The target was an Rrf2 family transcriptional regulator from Desulfovibrionales, and the sequence below may be a single domain of it. The binder was a minibinder of 66 residues.

Target sequence: MNGDSNETVKARLLAELTRHIGRPRAIGMAELYEKAVGRPCGNRINGTRRLRKLITELREEGVAICSTAETDGGGYYLASPGGSEFERYCAGLRAAGLRKLALEAKIRRRTLPGILSEIQLELRP
Starting design: QSEREKKLAVRGVKRFMRREARAGKRTGDKEKAREIIEIVFELLSPDIQKMLRKFYEEVLKELEEQ

Structure prediction before any mutation:
């Protein structure tokens, strides 16, 4: 397996995940590691940590990777298009963002709508 | 895989390829970026490869431009 850089492994992760769309098709952590790295996950703690870091990086790049506990040891899948999985994933992101802004509003003794209005003004040229 | 599933996969792969290309242009390490983009493309199913062919070729072309 030539080119075992993190970016090479991320490319393999993404390619494999395109075969696992929707929660019923989630792939388990150990199997995903083997397909992306090209060898068994010998040290589960270190292999799991590496894989989670790379999954986080792909998520930050805009890949809608969901997690499930239904697969033994955890599993990953791509959000199903146009279904409740995709909407739930996006709603989760919105809720998390709004929770952080609501916390900011409380700290500043402002309302959430007030904070959102200020953000809208900041995005204007 | 259904057509909708293939379209989702295509969108995710496009985002990845664009990000790798931008990083390669920014750092000057275009050869590494090209290799990574080629790796992900070659591992995709034939149907997804067909859907991505034009975009893939455009990304590689733009990566090599100054």

Proteins of the Rrf2 family are bacterial regulators that bind DNA. The site was mostly helical. Its nonpolar floor was formed by A11, L14 and A15, with the charged residues E7, K10, R12, R19 and E61 around it. Loop residues I21, R25, G62, V63 and P81 lined the edges, close to T18 and L78. The binder met this surface with two helices: the first ran from the loop residues I21 and P81 across to E61, and the second lay over E7, A11 and A15.

Both the structures and the outcomes described here were computed, with each mutation judged by how confidently a prediction model placed the interface; nothing was measured. Each design was compared with the best design so far, which at the outset was the starting design.

## Q1→M, I36→V and L43→G

The first design combined three mutations, Q1→M, I36→V and L43→G. It was predicted to bind the target less tightly than the starting design, which was therefore kept. Q1 had made no steady contact. I36 had rested against the target's E7 and T8, while L43 had covered R12 and A15 and hydrogen-bonded to R19 through its own backbone. None of the three new residues was placed with confidence. Glycine has no side chain to cover R12 and A15, which may have contributed, but the three mutations were not separated.

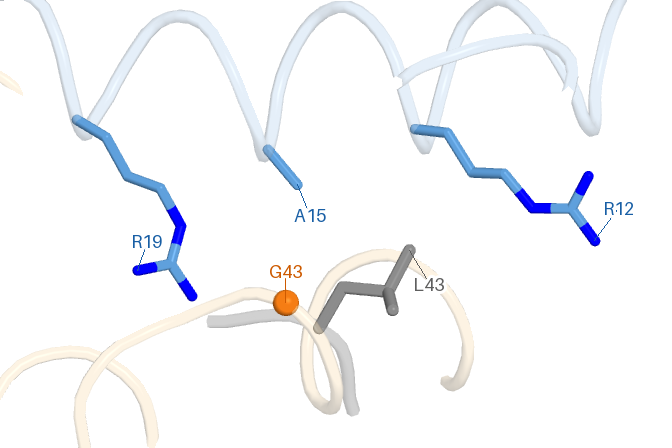
L43→G in close-up, with the old side chain in gray, the new residue in orange and target residues R12, A15 and R19 in blue. Here and below, any dashes link polar atoms that lie close in one sampled model; some don't hold up in repeat predictions, and the text doesn't count them.

## R4→G and V13→M

Two mutations in the first helix came next, R4→G and V13→M. With both present, the binder's hold on the target was expected to loosen, and the starting design stayed the best. R4 had lain against the target's P81, and V13 against L14. The model settled on no reliable position for either replacement. Methionine is longer than valine and may have fitted less well beside L14, though the loss of the R4 side chain could equally have mattered.

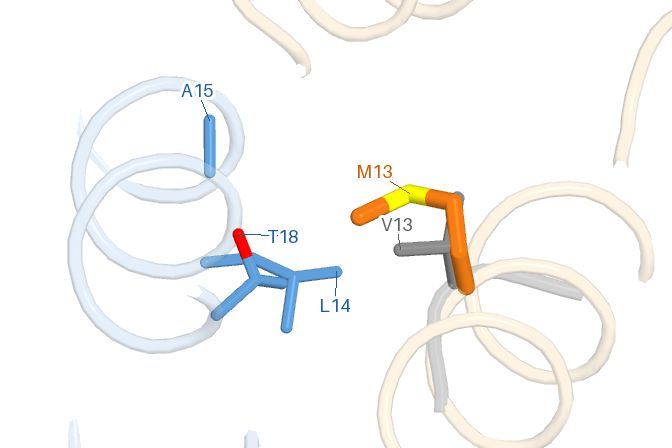
V13→M laid onto the earlier design's pose, with target residues L14, A15 and T18.

## A9→W

This design carried one mutation, A9→W. Under it, the interface was predicted to become weaker, and the starting design was retained. A9, in the first helix, had sat directly against the target's T18. The tryptophan could not be placed confidently. The likeliest reason is size: a small methyl group fitted beside T18, and a large aromatic ring probably did not.

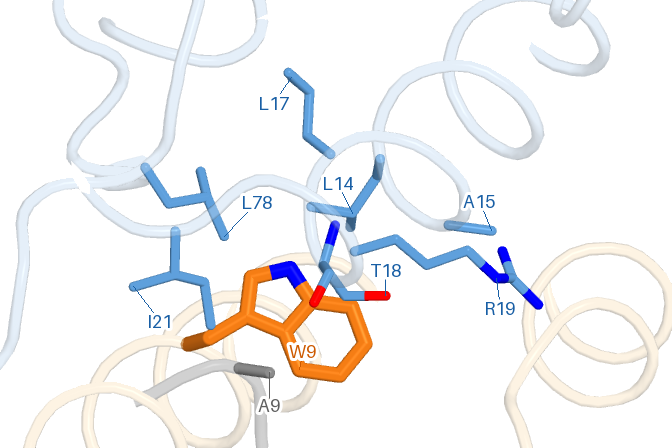
A9→W laid onto the earlier design's pose, with target residues L14, A15, L17, T18, R19, I21 and L78.

## E20→N

Again a single residue was changed, E20→N, near the end of the first helix. Judged against the starting design, this variant's predicted hold on the target was far firmer, and it became the best design so far. E20 had placed its negative charge close to the target's E7, which is also negative. N20 instead formed a hydrogen bond with E7. The inference is that a neutral, polar side chain removed a repulsion and supplied a favorable contact in its place. As the only mutation, it can be given the credit.

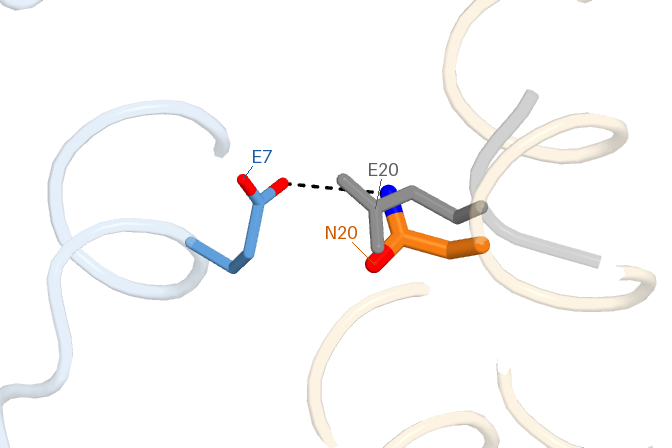
E20→N in close-up beside target residue E7.

## E5→Y and I36→R

One mutation fell in each helix, E5→Y in the first and I36→R in the second. The pair was predicted to bind the target far less tightly than the best design so far, which was left unchanged. E5 had packed against the target's I21 and P81 and formed a salt bridge with R25; I36 had packed on E7. Neither new residue was positioned with confidence. Arginine could in principle have attracted E7, but it may have been a poor substitute for a nonpolar side chain at this contact. The two effects cannot be told apart.

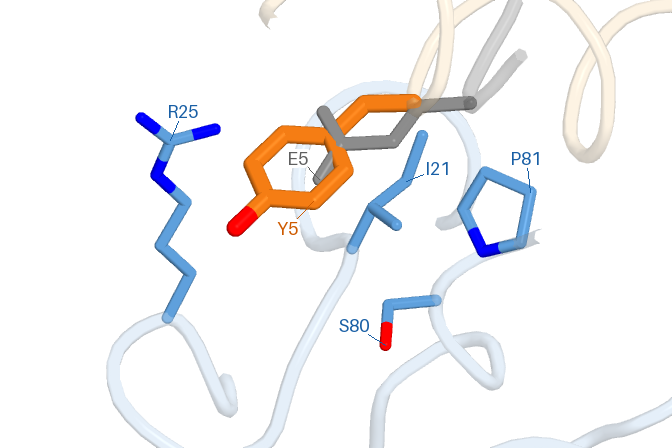
E5→Y in close-up, with target residues I21, R25, S80 and P81.

## A9→F and F16→E

Both mutations, A9→F and F16→E, lay in the first helix. With them in place, the binder's hold was expected to loosen greatly, so the E20→N design was kept. A9 had touched the target's T18. F16 had reached further, covering K10, A11, L14 and L58. The model found no dependable position for either new side chain. A charged glutamate was probably unsuited to the nonpolar surface of A11, L14 and L58, even with the positive K10 nearby, but the bulkier residue at position 9 may also have contributed.

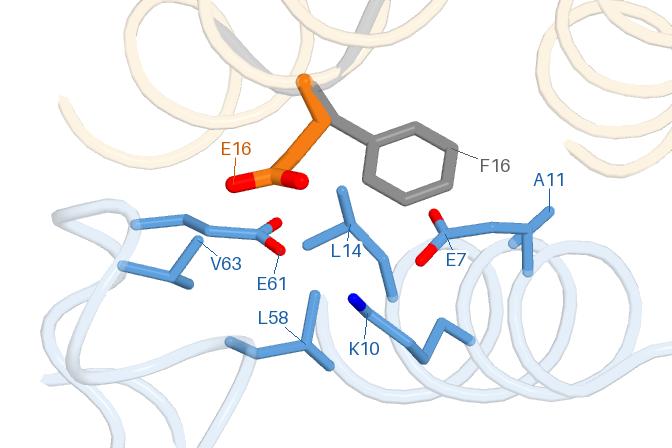
F16→E laid onto the earlier design's pose, with target residues E7, K10, A11, L14, L58, E61 and V63.

## L44→D

L44→D changed one residue in the loop after the second helix. Under this mutation, the interface was predicted to become much weaker, and the best design so far did not change. L44 had packed on the target's A15. D44 still did so, and it gained a hydrogen bond to T18, while the binder's L8 lost its contact with A79. The new hydrogen bond evidently did not compensate in the prediction. A plausible reason is that a charged side chain suited the nonpolar A15 less well than leucine had.

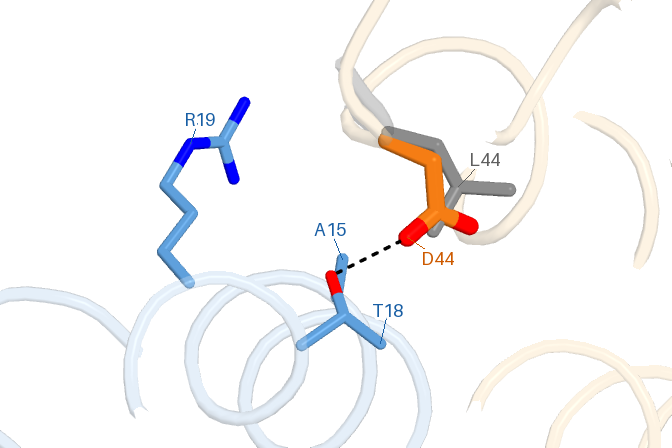
L44→D in close-up, with target residues A15, T18 and R19.

## V13→S, R15→Q and K32→E

This design joined V13→S and R15→Q in the first helix with K32→E in the second. Judged against the best design so far, its predicted hold was far looser, and it was not carried forward. V13 had packed on the target's L14, R15 had made only light contact with E61 and G62, and K32 had grazed S5. No replacement was confidently placed. Serine is smaller and more polar than valine, so weaker cover of L14 may have been part of the cause; the contacts do not show how much each mutation contributed.

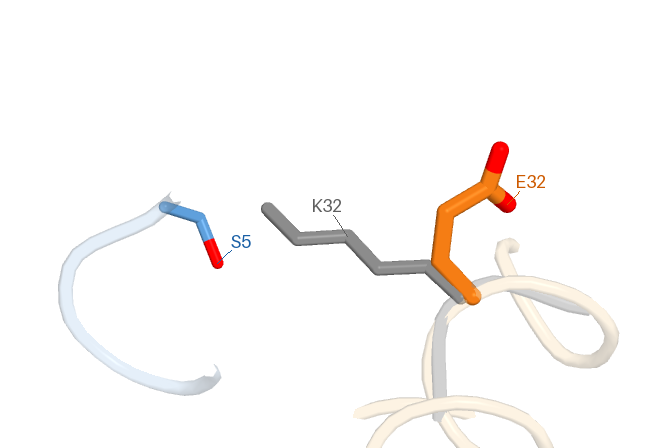
K32→E laid onto the earlier design's pose, with target residue S5.

## F16→D

Here F16→D was the only mutation. The variant was predicted to bind far less tightly than the best design so far, which remained the E20→N design. F16 had covered the target's K10, A11, L14 and L58, and D16 was given no confident position there. Aspartate is small and charged, and it probably could not replace the broad nonpolar contact of the aromatic ring. With no other mutation present, the predicted loss belongs to position 16.

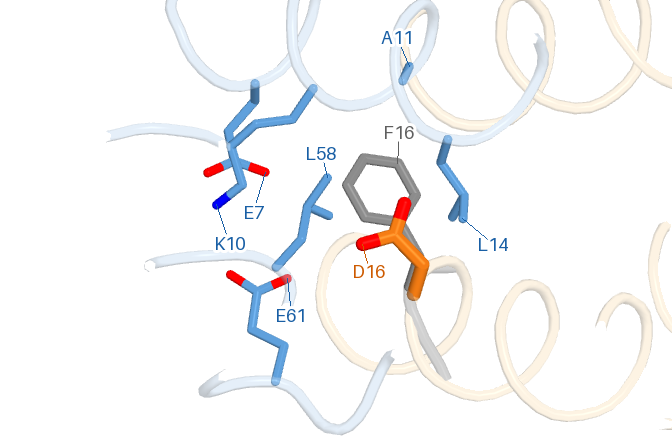
F16→D laid onto the earlier design's pose, with target residues E7, K10, A11, L14, L58 and E61.

## I39→E, L43→Y and L44→F

Three neighboring residues changed together, I39→E, L43→Y and L44→F. With all three present, the hold on the target was expected to loosen greatly, and the best design so far was retained. I39 had packed on the target's A11, L43 on R12 and A15 with a backbone hydrogen bond to R19, and L44 on A15. Every one of the new residues lacked a confident placement. The negative charge introduced opposite A11 is one possible cause, and the added aromatic bulk is another.

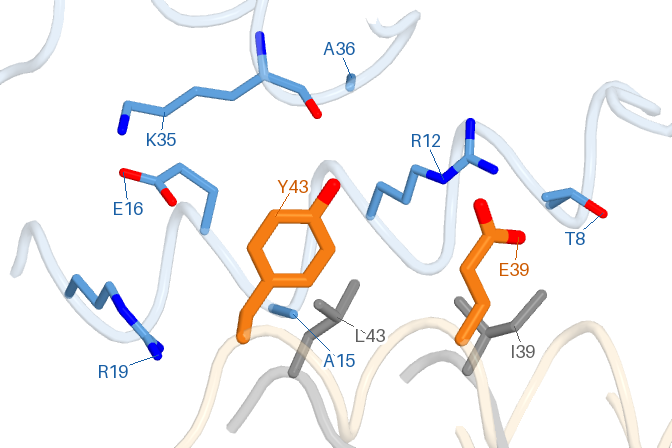
I39→E and L43→Y laid onto the earlier design's pose, with target residues T8, R12, A15, E16, R19, K35 and A36.

## E5→P, A9→T and R15→Q

The mutations were E5→P, A9→T and R15→Q, all in the first helix. Under them, the interface was predicted to become much weaker, so the E20→N design stayed the best. E5 had contacted the target's I21 and P81 and paired with R25, A9 had packed on T18, and R15 had lightly touched E61 and G62. The model was confident of none of the substitutes. The contacts do not show which mutation was responsible.

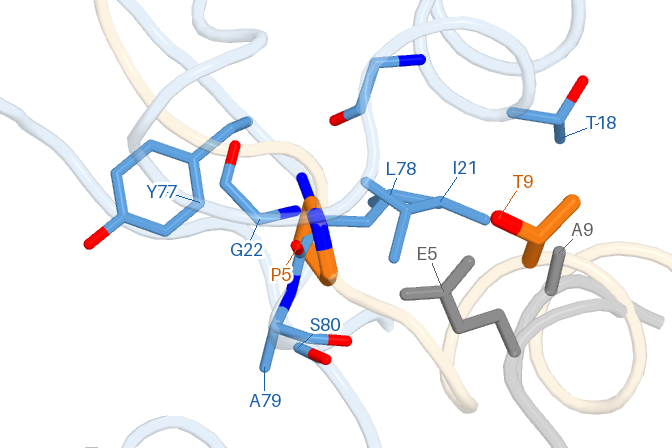
E5→P and A9→T laid onto the earlier design's pose, with target residues T18, H20, I21, G22, Y77, L78, A79 and S80.

## L8→M and R19→K

L8→M and R19→K were introduced together. Judged against the best design so far, the predicted hold was firmer, and this design took its place. M8 kept the contacts of L8 with the target's P81 and F86 but lost the one with A79. R19 had packed on E61; K19 did the same and also formed salt bridges with E7 and E61, despite lying near the positively charged K10. A positive side chain between two acidic residues plausibly helped, but the effect of L8→M was not isolated.

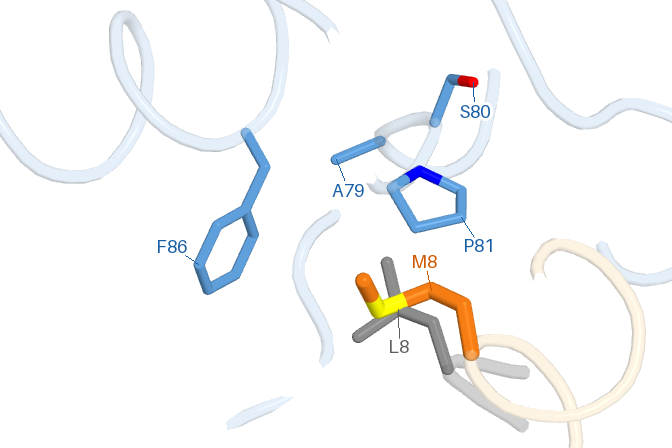
L8→M in close-up, with target residues A79, S80, P81 and F86.

## R4→E, M8→L and G12→L

This design combined R4→E, M8→L and G12→L, the second of which restored the starting residue. It was predicted to bind the target more tightly than the best design so far, and it was carried forward. E4 touched the target's P81 only lightly, where R4 had packed on it. L8 packed on I21 and P81, whereas M8 had packed on P81 and F86. L12 now packed on V63, which G12 had scarcely reached. Elsewhere, R15 gained a hydrogen bond to the backbone of E61, F16 lost L58 and I39 lost A11. The added nonpolar contact of L12 with V63 is a reasonable explanation, though not a proven one, as three residues changed.

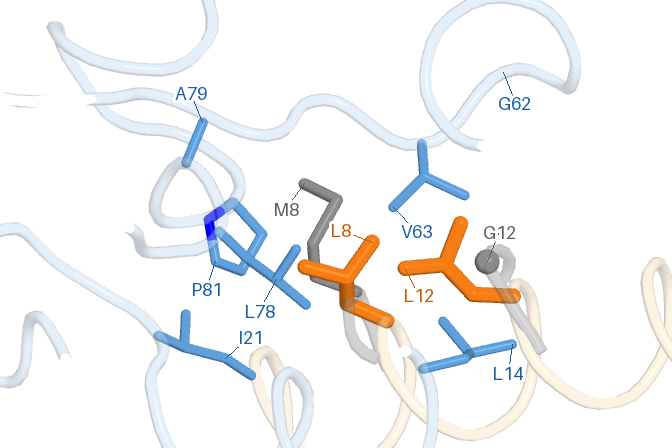
M8→L and G12→L in close-up, with target residues L14, I21, G62, V63, L78, A79 and P81.

## N20→H, I36→Y and V40→Y

The next mutations were N20→H, I36→Y and V40→Y. With them present, the hold was expected to loosen, and the previous design remained the best. H20 only brushed the target's E7, where N20 had hydrogen-bonded to it. Y36 still packed on E7, and Y40 kept A11 and added L14. F16 shifted, gaining L58, E61 and V63 but losing K10 and A11, and K19 lost its salt bridge with E7. The weaker polar contacts around E7 may explain the result better than the tyrosines do, but the mutations were not tested apart.

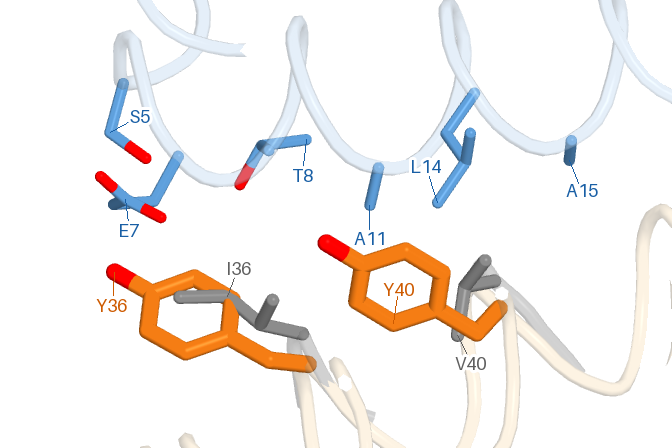
I36→Y and V40→Y in close-up, with target residues S5, E7, T8, A11, L14 and A15.

## R15→M and K19→R

R15→M and K19→R altered two residues facing the target's E61. Under this pair, the interface was predicted to become neither stronger nor weaker, and the best design so far was kept. R15 had hydrogen-bonded to the backbone of E61 and G62 and packed on G62; M15 packed on both residues without those bonds. R19 kept the salt bridge with E61 and added a hydrogen bond to its backbone, but it gave up the salt bridge with E7. Gains and losses seem to have balanced, perhaps because position 19 remained positively charged.

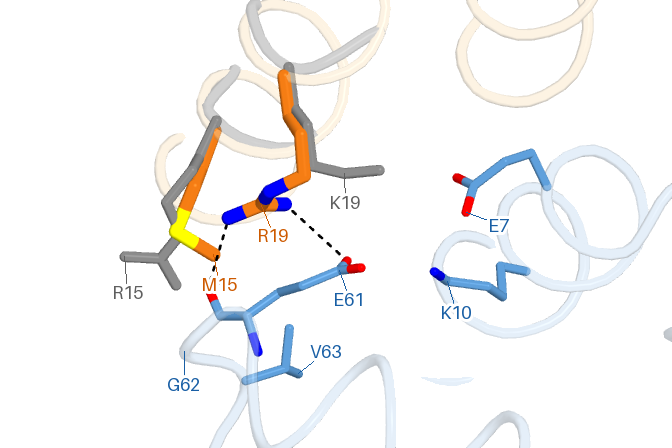
R15→M and K19→R in close-up, with target residues E7, K10, E61, G62 and V63.

## A9→E

A9→E was made alone. Judged against the best design so far, the variant's predicted hold was looser, and it was set aside. E9 still packed on the target's T18 and gained a hydrogen bond to it. At the same time, the binder's L8 lost I21 and L44 lost A15. The larger, charged side chain may have cost more in nonpolar contact nearby than its hydrogen bond returned.

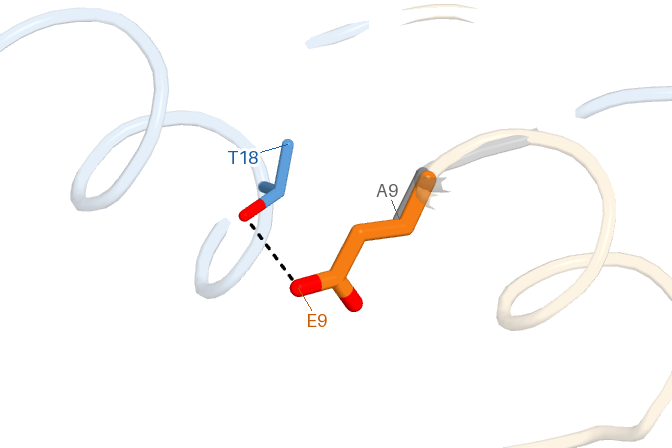
A9→E in close-up beside target residue T18.

## E5→I

In this design, E5→I was the sole mutation. It was predicted to bind the target about as well as the best design so far, which was not replaced. E5 had packed on the target's I21 and P81 and formed a salt bridge with R25. I5 kept only I21, and the binder's Q1 lost a hydrogen bond to the backbone of T18. These losses alone would suggest a weaker interface. A nonpolar side chain suits I21, which may have offset them, but the contacts do not settle the matter.

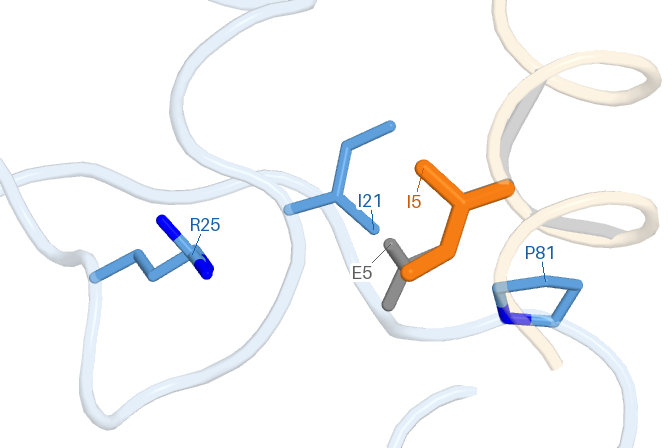
E5→I in close-up, with target residues I21, R25 and P81.

## I36→V

I36→V shortened one side chain in the second helix. With it, the binder's hold on the target was expected to stay about the same, and the best design so far was unchanged. V36 packed on the target's E7, just as I36 had. Valine is slightly smaller but equally nonpolar, which probably explains why so little changed.

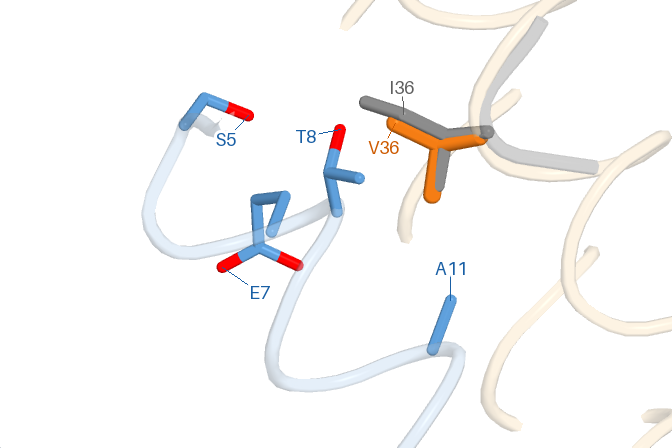
I36→V in close-up, with target residues S5, E7, T8 and A11.

## The best design overall

The best design overall was the one that introduced R4→E, M8→L and G12→L on top of the earlier E20→N and R19→K. It differed from the starting design at four positions, R4→E, G12→L, R19→K and E20→N, and its predicted hold on the target was far firmer.

Final design: QSEEEKKLAVRLVKRFMRKNARAGKRTGDKEKAREIIEIVFELLSPDIQKMLRKFYEEVLKELEEQ

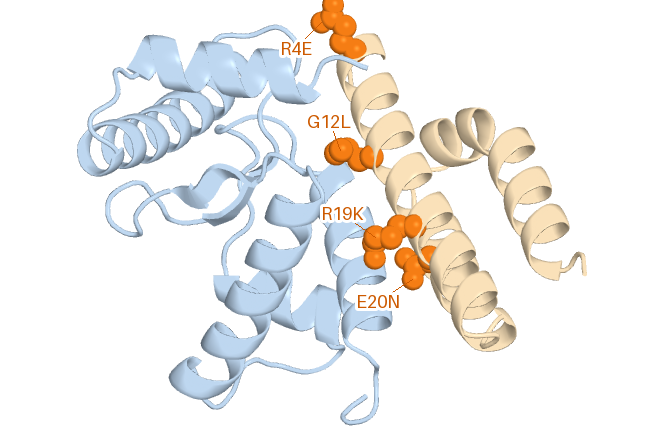
The whole final complex, with the target in pale blue, the binder in pale orange and the side chains that differ from the starting design as orange spheres.

## What this target wants from a binder

The predictions favor a first helix with a large aromatic residue at position 16, over the target's K10, A11 and L14. F16→D alone was heavily penalized, and F16→E fared as badly in company with A9→F. Position 9, against T18, favors a small residue: tryptophan and glutamate each weakened the predicted interface alone, and the designs with phenylalanine or threonine there also did worse, alongside other mutations.

Near the acidic E7 and E61, the binder should avoid negative charge. Asparagine at position 20 has the clearest support, since E20→N was tested alone and gave a large predicted gain. A positive residue suits position 19, where lysine and arginine both appeared in well-ranked designs, though never as the only mutation.

Leucine at position 44 is favored beside A15, and aspartate there should be avoided. Position 36 calls for a modest nonpolar side chain, with isoleucine and valine nearly equivalent. Leucines at positions 8, 12 and 43 belong to the final interface, but their separate contributions remain uncertain, as do those of V13, I39 and V40. Position 5 appears more tolerant: glutamate paired with R25 and isoleucine against I21 were predicted to serve about equally well.

Overall, the predictions favor nonpolar cover over A11, L14 and A15, a small residue at T18, and neutral polar or positive side chains facing E7 and E61. A new hydrogen bond was not enough when nonpolar contact was lost, as L44→D and A9→E both suggested.